# A nanobody against Recombinase A from Acidimicrobiia bacterium

Target sequence: MTASILKAAPDGPAPADVAALPVHPGRVIGLEGPTGSGLTRIGLSMLSAASASRQVVVDVRGWLCPLAAWEVGIDPDHLTVVRCDDAHQWSRVLAVLLDGVKAIYAEVPRGVGEGLLRRLGAKARARNATVILNPLAGRVPSGMAFLRVRAVRVEWAGAQEGHGSLGGRTLVVELSGKGAAGRYQVVEVEDDGARPVRVVSRLVTPQIGRSVG

Starting nanobody, numbered sequentially along the chain: QVQLVESGGSLVQPGGSLRLSCAASGRTISDLDVGWFRQAPGKEREFVAAIKGGSDSANYADSAKGRFTLSRDNTKNTVYLQMNSLKPDDTAVYYCAAAGLERSGSVQVYTPYWGQGTQVTVSS

A model of the two together, with the target as the first chain:
Amino acid sequence: MTASILKAAPDGPAPADVAALPVHPGRVIGLEGPTGSGLTRIGLSMLSAASASRQVVVDVRGWLCPLAAWEVGIDPDHLTVVRCDDAHQWSRVLAVLLDGVKAIYAEVPRGVGEGLLRRLGAKARARNATVILNPLAGRVPSGMAFLRVRAVRVEWAGAQEGHGSLGGRTLVVELSGKGAAGRYQVVEVEDDGARPVRVVSRLVTPQIGRSVG
Amino acid sequence: QVQLVESGGSLVQPGGSLRLSCAASGRTISDLDVGWFRQAPGKEREFVAAIKGGSDSANYADSAKGRFTLSRDNTKNTVYLQMNSLKPDDTAVYYCAAAGLERSGSVQVYTPYWGQGTQVTVSS
Repeated sequence: MTASILKAAPDGPAPADVAALPVHPGRVIGLEGPTGSGLTRIGLSMLSAASASRQVVVDVRGWLCPLAAWEVGIDPDHLTVVRCDDAHQWSRVLAVLLDGVKAIYAEVPRGVGEGLLRRLGAKARARNATVILNPLAGRVPSGMAFLRVRAVRVEWAGAQEGHGSLGGRTLVVELSGKGAAGRYQVVEVEDDGARPVRVVSRLVTPQIGRSVG
Repeated sequence: QVQLVESGGSLVQPGGSLRLSCAASGRTISDLDVGWFRQAPGKEREFVAAIKGGSDSANYADSAKGRFTLSRDNTKNTVYLQMNSLKPDDTAVYYCAAAGLERSGSVQVYTPYWGQGTQVTVSS
């Protein structure tokens, strides 16, 4: 037995630091970007960081399976994947989940109105639950998301050189909102397919259009 | 209602090979997402490899890539983990896990099932 094993025992969500995307309890995180931009990987990595005890995934498209969550380190005993068929069922499911679950990643189906989403956000805050939303159309309404994560592009490691890793990629995302310290940030996130995504660089820029006093 | 039984764990020397089996009953293995996890003493259970139901492609943890191969034999309703170039760090109890879609009230839910585990020890 080594001291490092005892010191390394997992205890909860990873701290919000250089290596992790920020996750705040009781807040809504909005994901946005094109298909194939790594949003599911980002969302599940944030879900893993939000809670160590109970994570719920709400799958709308039927494409997301437990395997994707297992790959980012979510233990099957802590994971529930719920498949929903439509917007009405989805809203009822989310409301029930928020009565007992502190960490949710959910695709948002078409047809869910802004009013329903705002009520969901209010309930998440009241229950101190982290909710990561990936809308299938559009984006999370203005003012609802504490943190916005916008996928910009994907850069594959070593493809230009002809001898790099086939499984490695860098996801370029933009962070905004109060969860990004009220600043616009462009971050590069490493996705190697076998771990939660990791921030590998961070560029913080002044907010565009801000008055200089 | 799904039962998983692991077998094949044993003591091997570093550099050796071992094949683990996960036999399923109660449901057809090709309808299930099946994964291998391992837990070393004093550590949290960690992902090793998994295969999606209906697919022949598998995903691997970094520690397994290039050394381990996951495959499925539908005629025996069994998933295999071929482990080559074994290292002392691979010493752990290996668990098979499966998940399949089940109805729970008005929604469908993936329900996880576990085997009992099989011990792999890599030591001189």

All structures and effects on binding described here are computed predictions, not measurements.

## Round 1

With p.Ala50Asn/p.Ala99Glu, predicted binding deteriorates relative to the starting design. In the binder, Asn50 stays against target Leu67 and adds a hydrogen bond to Glu71, while Glu99 brings a carboxylate against target Pro66 and Trp70. That nonpolar surface probably suits alanine better. Contacts with target Cys65 and Gln89 also thin out, and the starting design remains the running best.

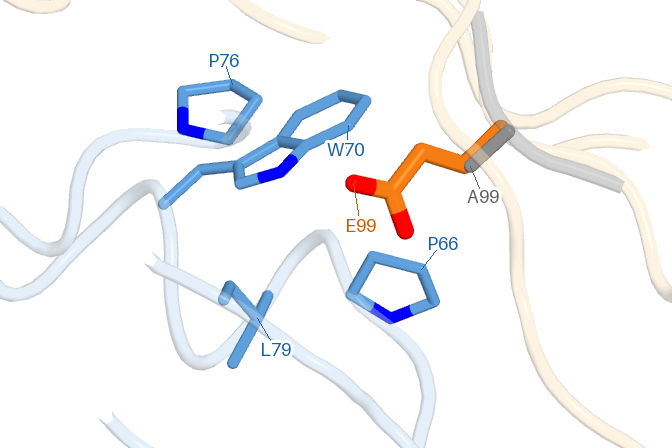
The p.Ala99Glu site, with the old side chain gray, the new one orange and target Pro66, Trp70, Pro76 and Leu79 blue. Here and below, any dashes link polar atoms that lie close in one sampled model; a bond that most other predictions lack is treated as absent in the text.

## Round 2

Grafting p.Ala50Ile/p.Tyr110His onto the running best loosens its predicted grip. Binder Ala50 sat against target Leu67, while Tyr110 in CDR3 covered target Pro66 and Val81 and hydrogen-bonded to Arg83. The variant cannot be placed reliably, so crowding by isoleucine and poorer coverage by histidine are only guesses.

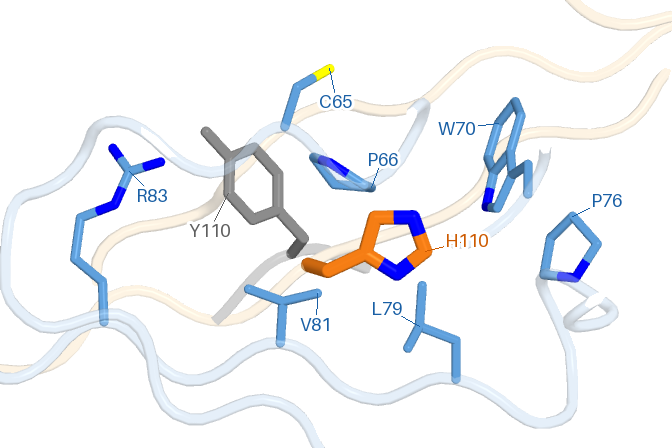
The p.Tyr110His site with target Pro66, Val81 and Arg83.

## Round 3

The p.Lys52Arg/p.Arg103Gln/p.Ser106Lys variant is predicted to bind better. In CDR2, Arg52 lies against target Cys65, as lysine did. Binder position 103 has no stable contact before or after, and Lys106 only grazes target Gln89, where serine made a backbone hydrogen bond. These contacts do not explain the gain. All three mutations enter the running best.

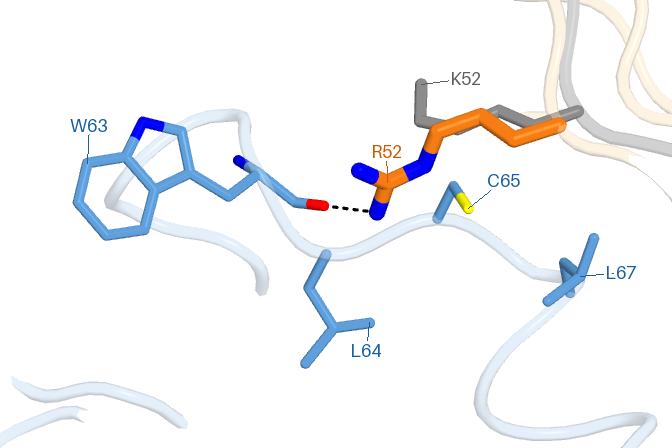
The p.Lys52Arg site with target Trp63, Leu64, Cys65 and Leu67.

## Round 4

For p.Arg52Leu/p.Tyr110Met, predicted binding falls sharply. Binder Leu52 adds target Leu67 to its Cys65 contact. Met110 keeps the backbone pairing with target Val81 but loses Cys65 and the hydrogen bond to Arg83, and binder Asp33 leaves Cys65 and Trp70. A flexible methionine may be a poor substitute for the flat ring, though either mutation could be responsible.

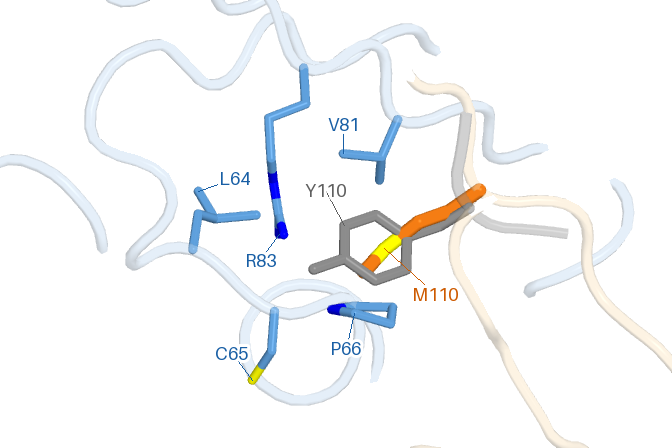
The p.Tyr110Met site with target Cys65, Pro66, Val81 and Arg83.

## Round 5

Adding p.Asp33Glu/p.Gly35Asn/p.Lys106Phe greatly weakens the modelled grip. In CDR1, Asp33 lay against target Cys65, Leu67 and Trp70, with Gly35 just brushing Trp70. Binder Lys106 was peripheral, near target Gln89. Larger CDR1 side chains might crowd the tryptophan, but there is no trustworthy model of the complex to check this against.

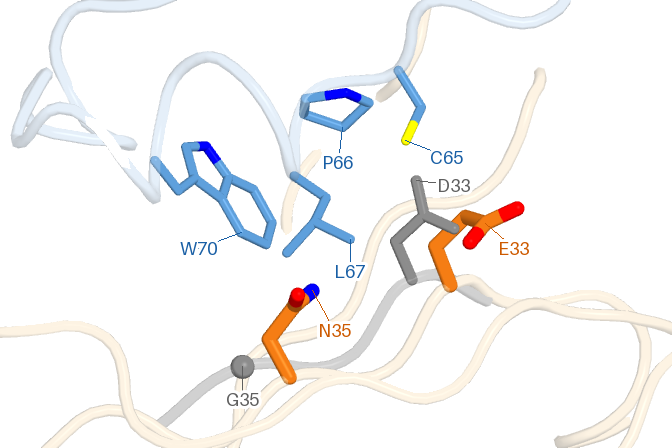
The p.Asp33Glu/p.Gly35Asn sites with target Cys65, Pro66, Leu67 and Trp70.

## Round 6

The p.Asn59Pro/p.Pro112Thr variant is expected to bind much better. In CDR2, Pro59 gives up asparagine's hydrogen bond to target Glu71 but rests against both Glu71 and Leu67. In CDR3, Thr112 has less contact with target Pro76 than proline had. A nonpolar ring beside Leu67 is a plausible source of the gain, although the mutations are not tested separately. Both join the running best.

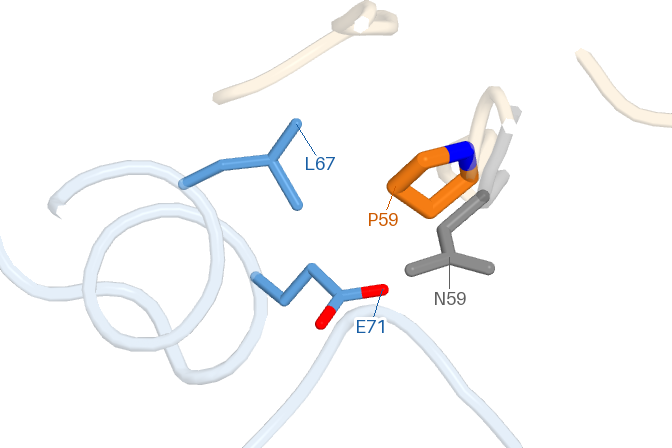
The p.Asn59Pro site with target Leu67 and Glu71.

## Round 7

With p.Gly35Thr/p.Ala50Phe/p.Ala97Ile, predicted binding deteriorates badly. All three original binder residues are small and lie near target Trp70, with Ala50 also meeting Leu67. Enlarging them together may overfill the space that receives the tryptophan, but the variant's placement is too uncertain to show a clash.

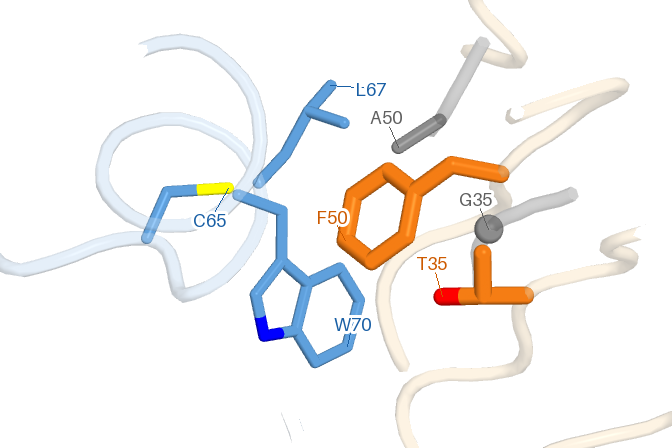
The p.Ala50Phe/p.Gly35Thr sites with target Cys65, Leu67 and Trp70.

## Round 8

Grafting on p.Arg52Met/p.Pro59His/p.Leu101Trp loosens the predicted grip considerably. Binder Met52 gains target Leu67, His59 adds a hydrogen bond to target Glu71, and Trp101 in CDR3 reaches target Val81 as well as Arg83. Binder Asp33 loses Trp70, but otherwise the contacts offer little explanation. As in round 4, a hydrophobic replacement for Arg52 accompanies a large loss.

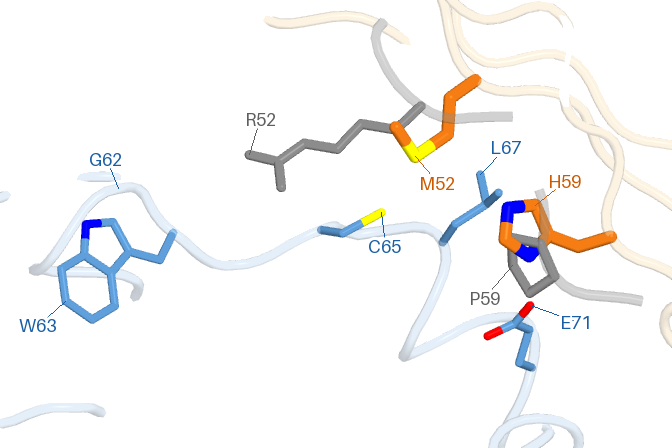
The p.Arg52Met/p.Pro59His sites with target Cys65, Leu67 and Glu71.

## Round 9

The p.Pro59His/p.Val107Tyr/p.Tyr110Leu variant probably binds far worse. Binder His59 again hydrogen-bonds to target Glu71. In CDR3, Tyr107 keeps target Cys84 but trades Val82 for the helix residues Gln89 and Val93. Leu110 retains target Pro66 and Val81 but cannot hydrogen-bond to Arg83. I suspect the poorer fit along the target's strand matters most.

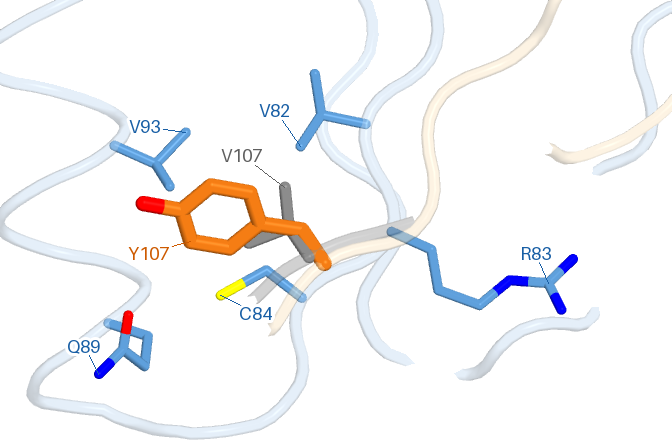
The p.Val107Tyr site with target Val82, Cys84, Gln89 and Val93.

## Round 10

For p.Asp33Leu/p.Tyr110Phe, predicted binding is essentially unchanged. Binder Leu33 keeps target Trp70 and exchanges Cys65 for Pro66 and Leu67. Phe110 loses the hydrogen bond to target Arg83, but its ring lies against that arginine, Cys65, Pro66 and Val81. The ring may therefore matter more than the hydroxyl, unless Leu33 is offsetting a loss. Neither mutation is carried forward.

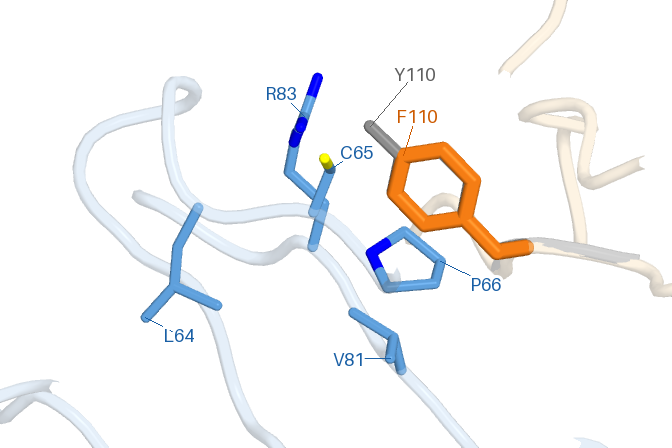
The p.Tyr110Phe site with target Cys65, Pro66, Val81 and Arg83.

## Round 11

Introducing p.Gln108Met/p.Tyr110Ile weakens the computed grip severely. Binder Met108 and Ile110 preserve the backbone hydrogen bonds to target Arg83 and Val81, respectively, but tyrosine's side-chain bond to Arg83 is gone. Binder Val107 also leaves target Cys84, and new contacts with Pro76, Val82 and Gln89 do not compensate. Unlike phenylalanine, isoleucine makes no contact with Arg83, which may contribute.

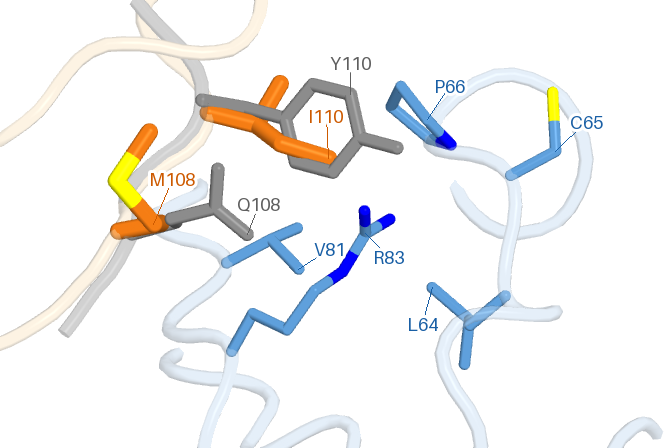
The p.Tyr110Ile/p.Gln108Met sites with target Pro66, Val81 and Arg83.

## Round 12

The p.Ala97Gln/p.Lys106Arg variant is predicted to bind much worse. Where binder Ala97 only skimmed target Trp70, Gln97 presses a polar side chain against Trp70 and Pro76. Arg106 keeps target Gln89 but brings its positive charge close to target Arg92. Binder Arg45 loses its salt bridge to Asp75, and Asp33 loses Trp70. Burial of the amide and charge repulsion are both plausible costs.

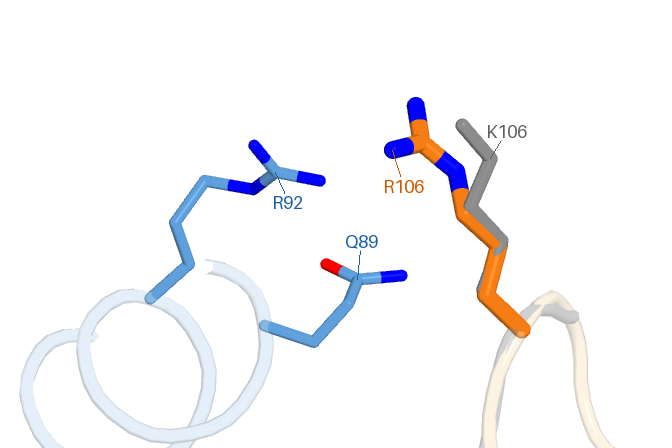
The p.Lys106Arg site with target Gln89 and Arg92.

## Round 13

With p.Asp33Asn/p.Ala50Arg/p.Arg52Glu, predicted binding drops steeply. Binder Arg50 forms a salt bridge with target Glu71, but both it and Asn33 lose Trp70, and Glu52 hardly reaches target Cys65. Binder Pro59 also leaves Leu67, and Trp114 no longer lies against Asp77. The new ion pair seems poor compensation for disturbing this largely nonpolar patch.

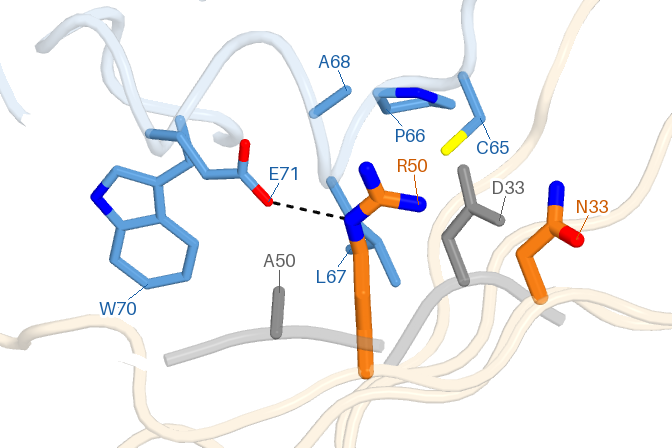
The p.Asp33Asn/p.Ala50Arg sites with target Cys65, Leu67, Trp70 and Glu71.

## Round 14

Grafting p.Leu101Tyr/p.Lys106Thr onto the running best greatly loosens its modelled grip. Binder Tyr101 extends beyond target Arg83 to Pro66 and Val81 and hydrogen-bonds to target Asp59. Thr106 meets target Gln89 through a backbone hydrogen bond instead of packing. Meanwhile binder Pro59 loses Leu67 and Val107 loses Cys84, so the larger ring may be shifting the binder off established contacts.

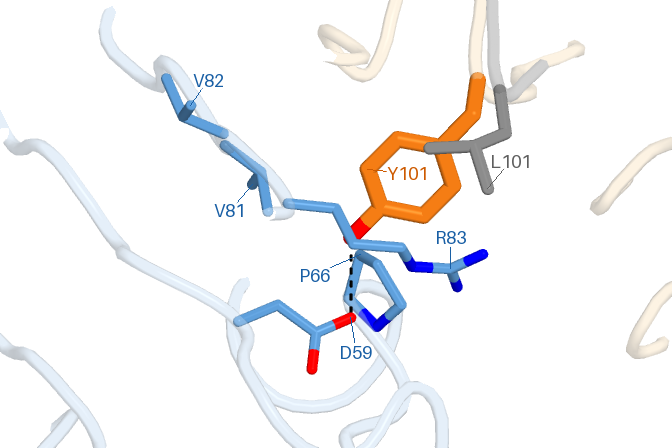
The p.Leu101Tyr site with target Asp59, Pro66, Val81 and Arg83.

## Round 15

The p.Leu101Gln/p.Val109Phe variant is expected to bind far more weakly. Binder Gln101 largely gives up leucine's contact with target Arg83. Phe109 settles against target Val82, which valine only brushed, while binder Val107 loses both Val82 and Cys84. The phenyl ring may displace its neighbour from the strand, though the loss of leucine could matter too.

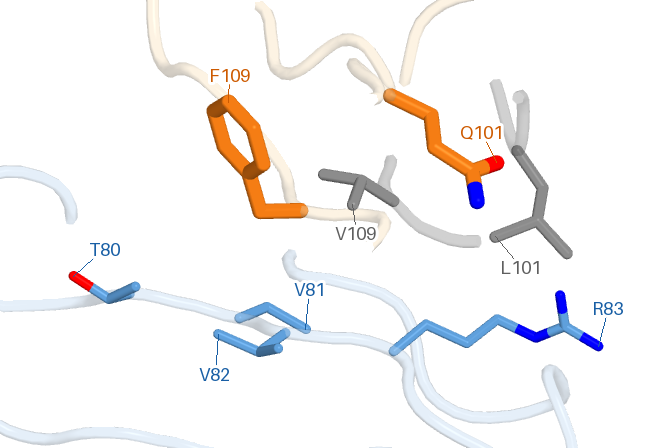
The p.Val109Phe/p.Leu101Gln sites with target Thr80, Val81, Val82 and Arg83.

## Round 16

For p.Val34Phe/p.Pro59Trp/p.Ala97Leu, predicted binding stays about level. In CDR1, Phe34 remains marginal to target Trp70, and in CDR2, Trp59 covers target Leu67 and Glu71 as proline did. Binder Leu97 meets Trp70 and Pro76, as glutamine did, but with chemistry that probably suits them better. Binder Asp33 loses Trp70 here too, so that loss alone need not be costly. The running best is unchanged.

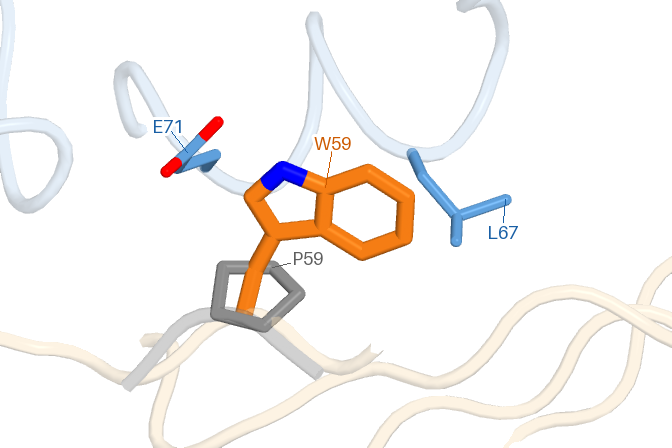
The p.Pro59Trp site with target Leu67 and Glu71.

## Round 17

Adding p.Val34Trp/p.Val107Tyr/p.Tyr110His markedly weakens the predicted grip. Binder Trp34 stays at the fringe of target Trp70, and Tyr107 trades target Cys84 for Val93. His110 keeps target Pro66 and Val81 but loses the bond to Arg83. Its smaller, more polar ring may not replace a six-membered one, although both accompanying mutations cloud that reading.

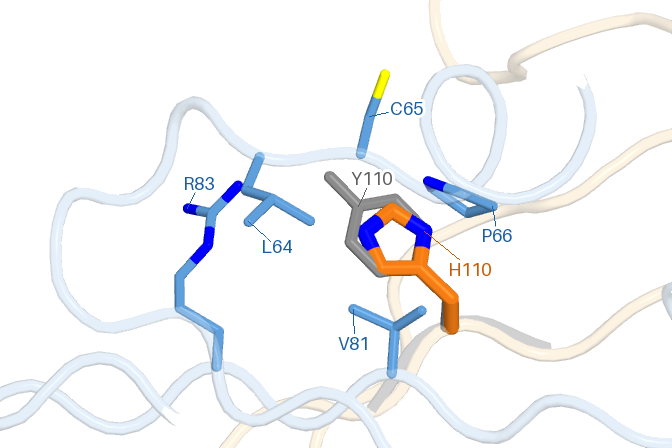
The p.Tyr110His site with target Pro66, Val81 and Arg83.

## The overall best and what the target wants

The best design comes from round 6. It carries p.Lys52Arg/p.Asn59Pro/p.Arg103Gln/p.Ser106Lys/p.Pro112Thr and is predicted to bind far better than the start, with a confidently modelled interface.

Final sequence: QVQLVESGGSLVQPGGSLRLSCAASGRTISDLDVGWFRQAPGKEREFVAAIRGGSDSAPYADSAKGRFTLSRDNTKNTVYLQMNSLKPDDTAVYYCAAAGLEQSGKVQVYTTYWGQGTQVTVSS

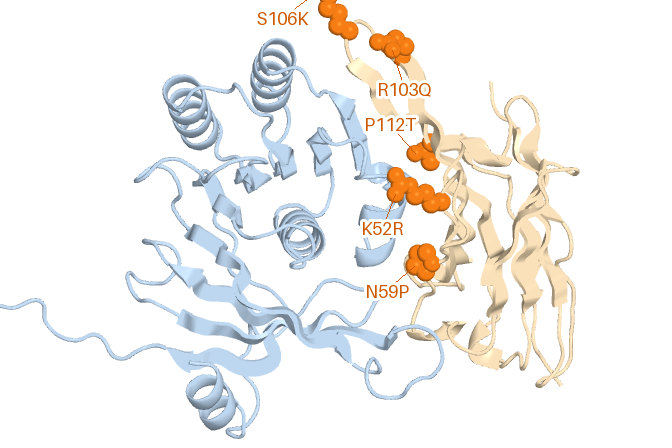
The whole final complex, with the target pale blue, the binder pale orange and side chains that differ from the start as orange spheres.

Because every round combines mutations, preferences at single positions are inferences. Around target Pro66, Leu67 and Trp70, the predictions favor a close, mostly nonpolar fit, with binder Phe37 and Phe47 beside small residues at 35, 50 and 99. Position 97 appears to accept alanine or leucine, and 33 aspartate or leucine. Arginine is favored at 52, against target Cys65. At 59, proline is favored and tryptophan seems tolerated.

Along the target strand from Val81 to Cys84, the predictions favor backbone pairing through binder positions 108 and 110, with tyrosine or phenylalanine at 110, valine at 107 and 109, and leucine at 101. At the rim, the best model has binder Lys106 against target Gln89, and retains the never-mutated framework contacts of Arg45 with target Asp75 and Asp77 and of Trp114 with Pro76 and Asp77.

The predictions argue against enlarging binder positions 35 and 50, placing polar groups at 97 or 99, and putting aliphatic residues or histidine at 110. They also disfavor bulky aromatics at 101, 107 or 109, and arginine at 106, near target Arg92. No variant that adds a hydrogen bond or salt bridge to target Glu71 improves predicted binding, so the models favor preserving the nonpolar fit over seeking extra polar contacts there.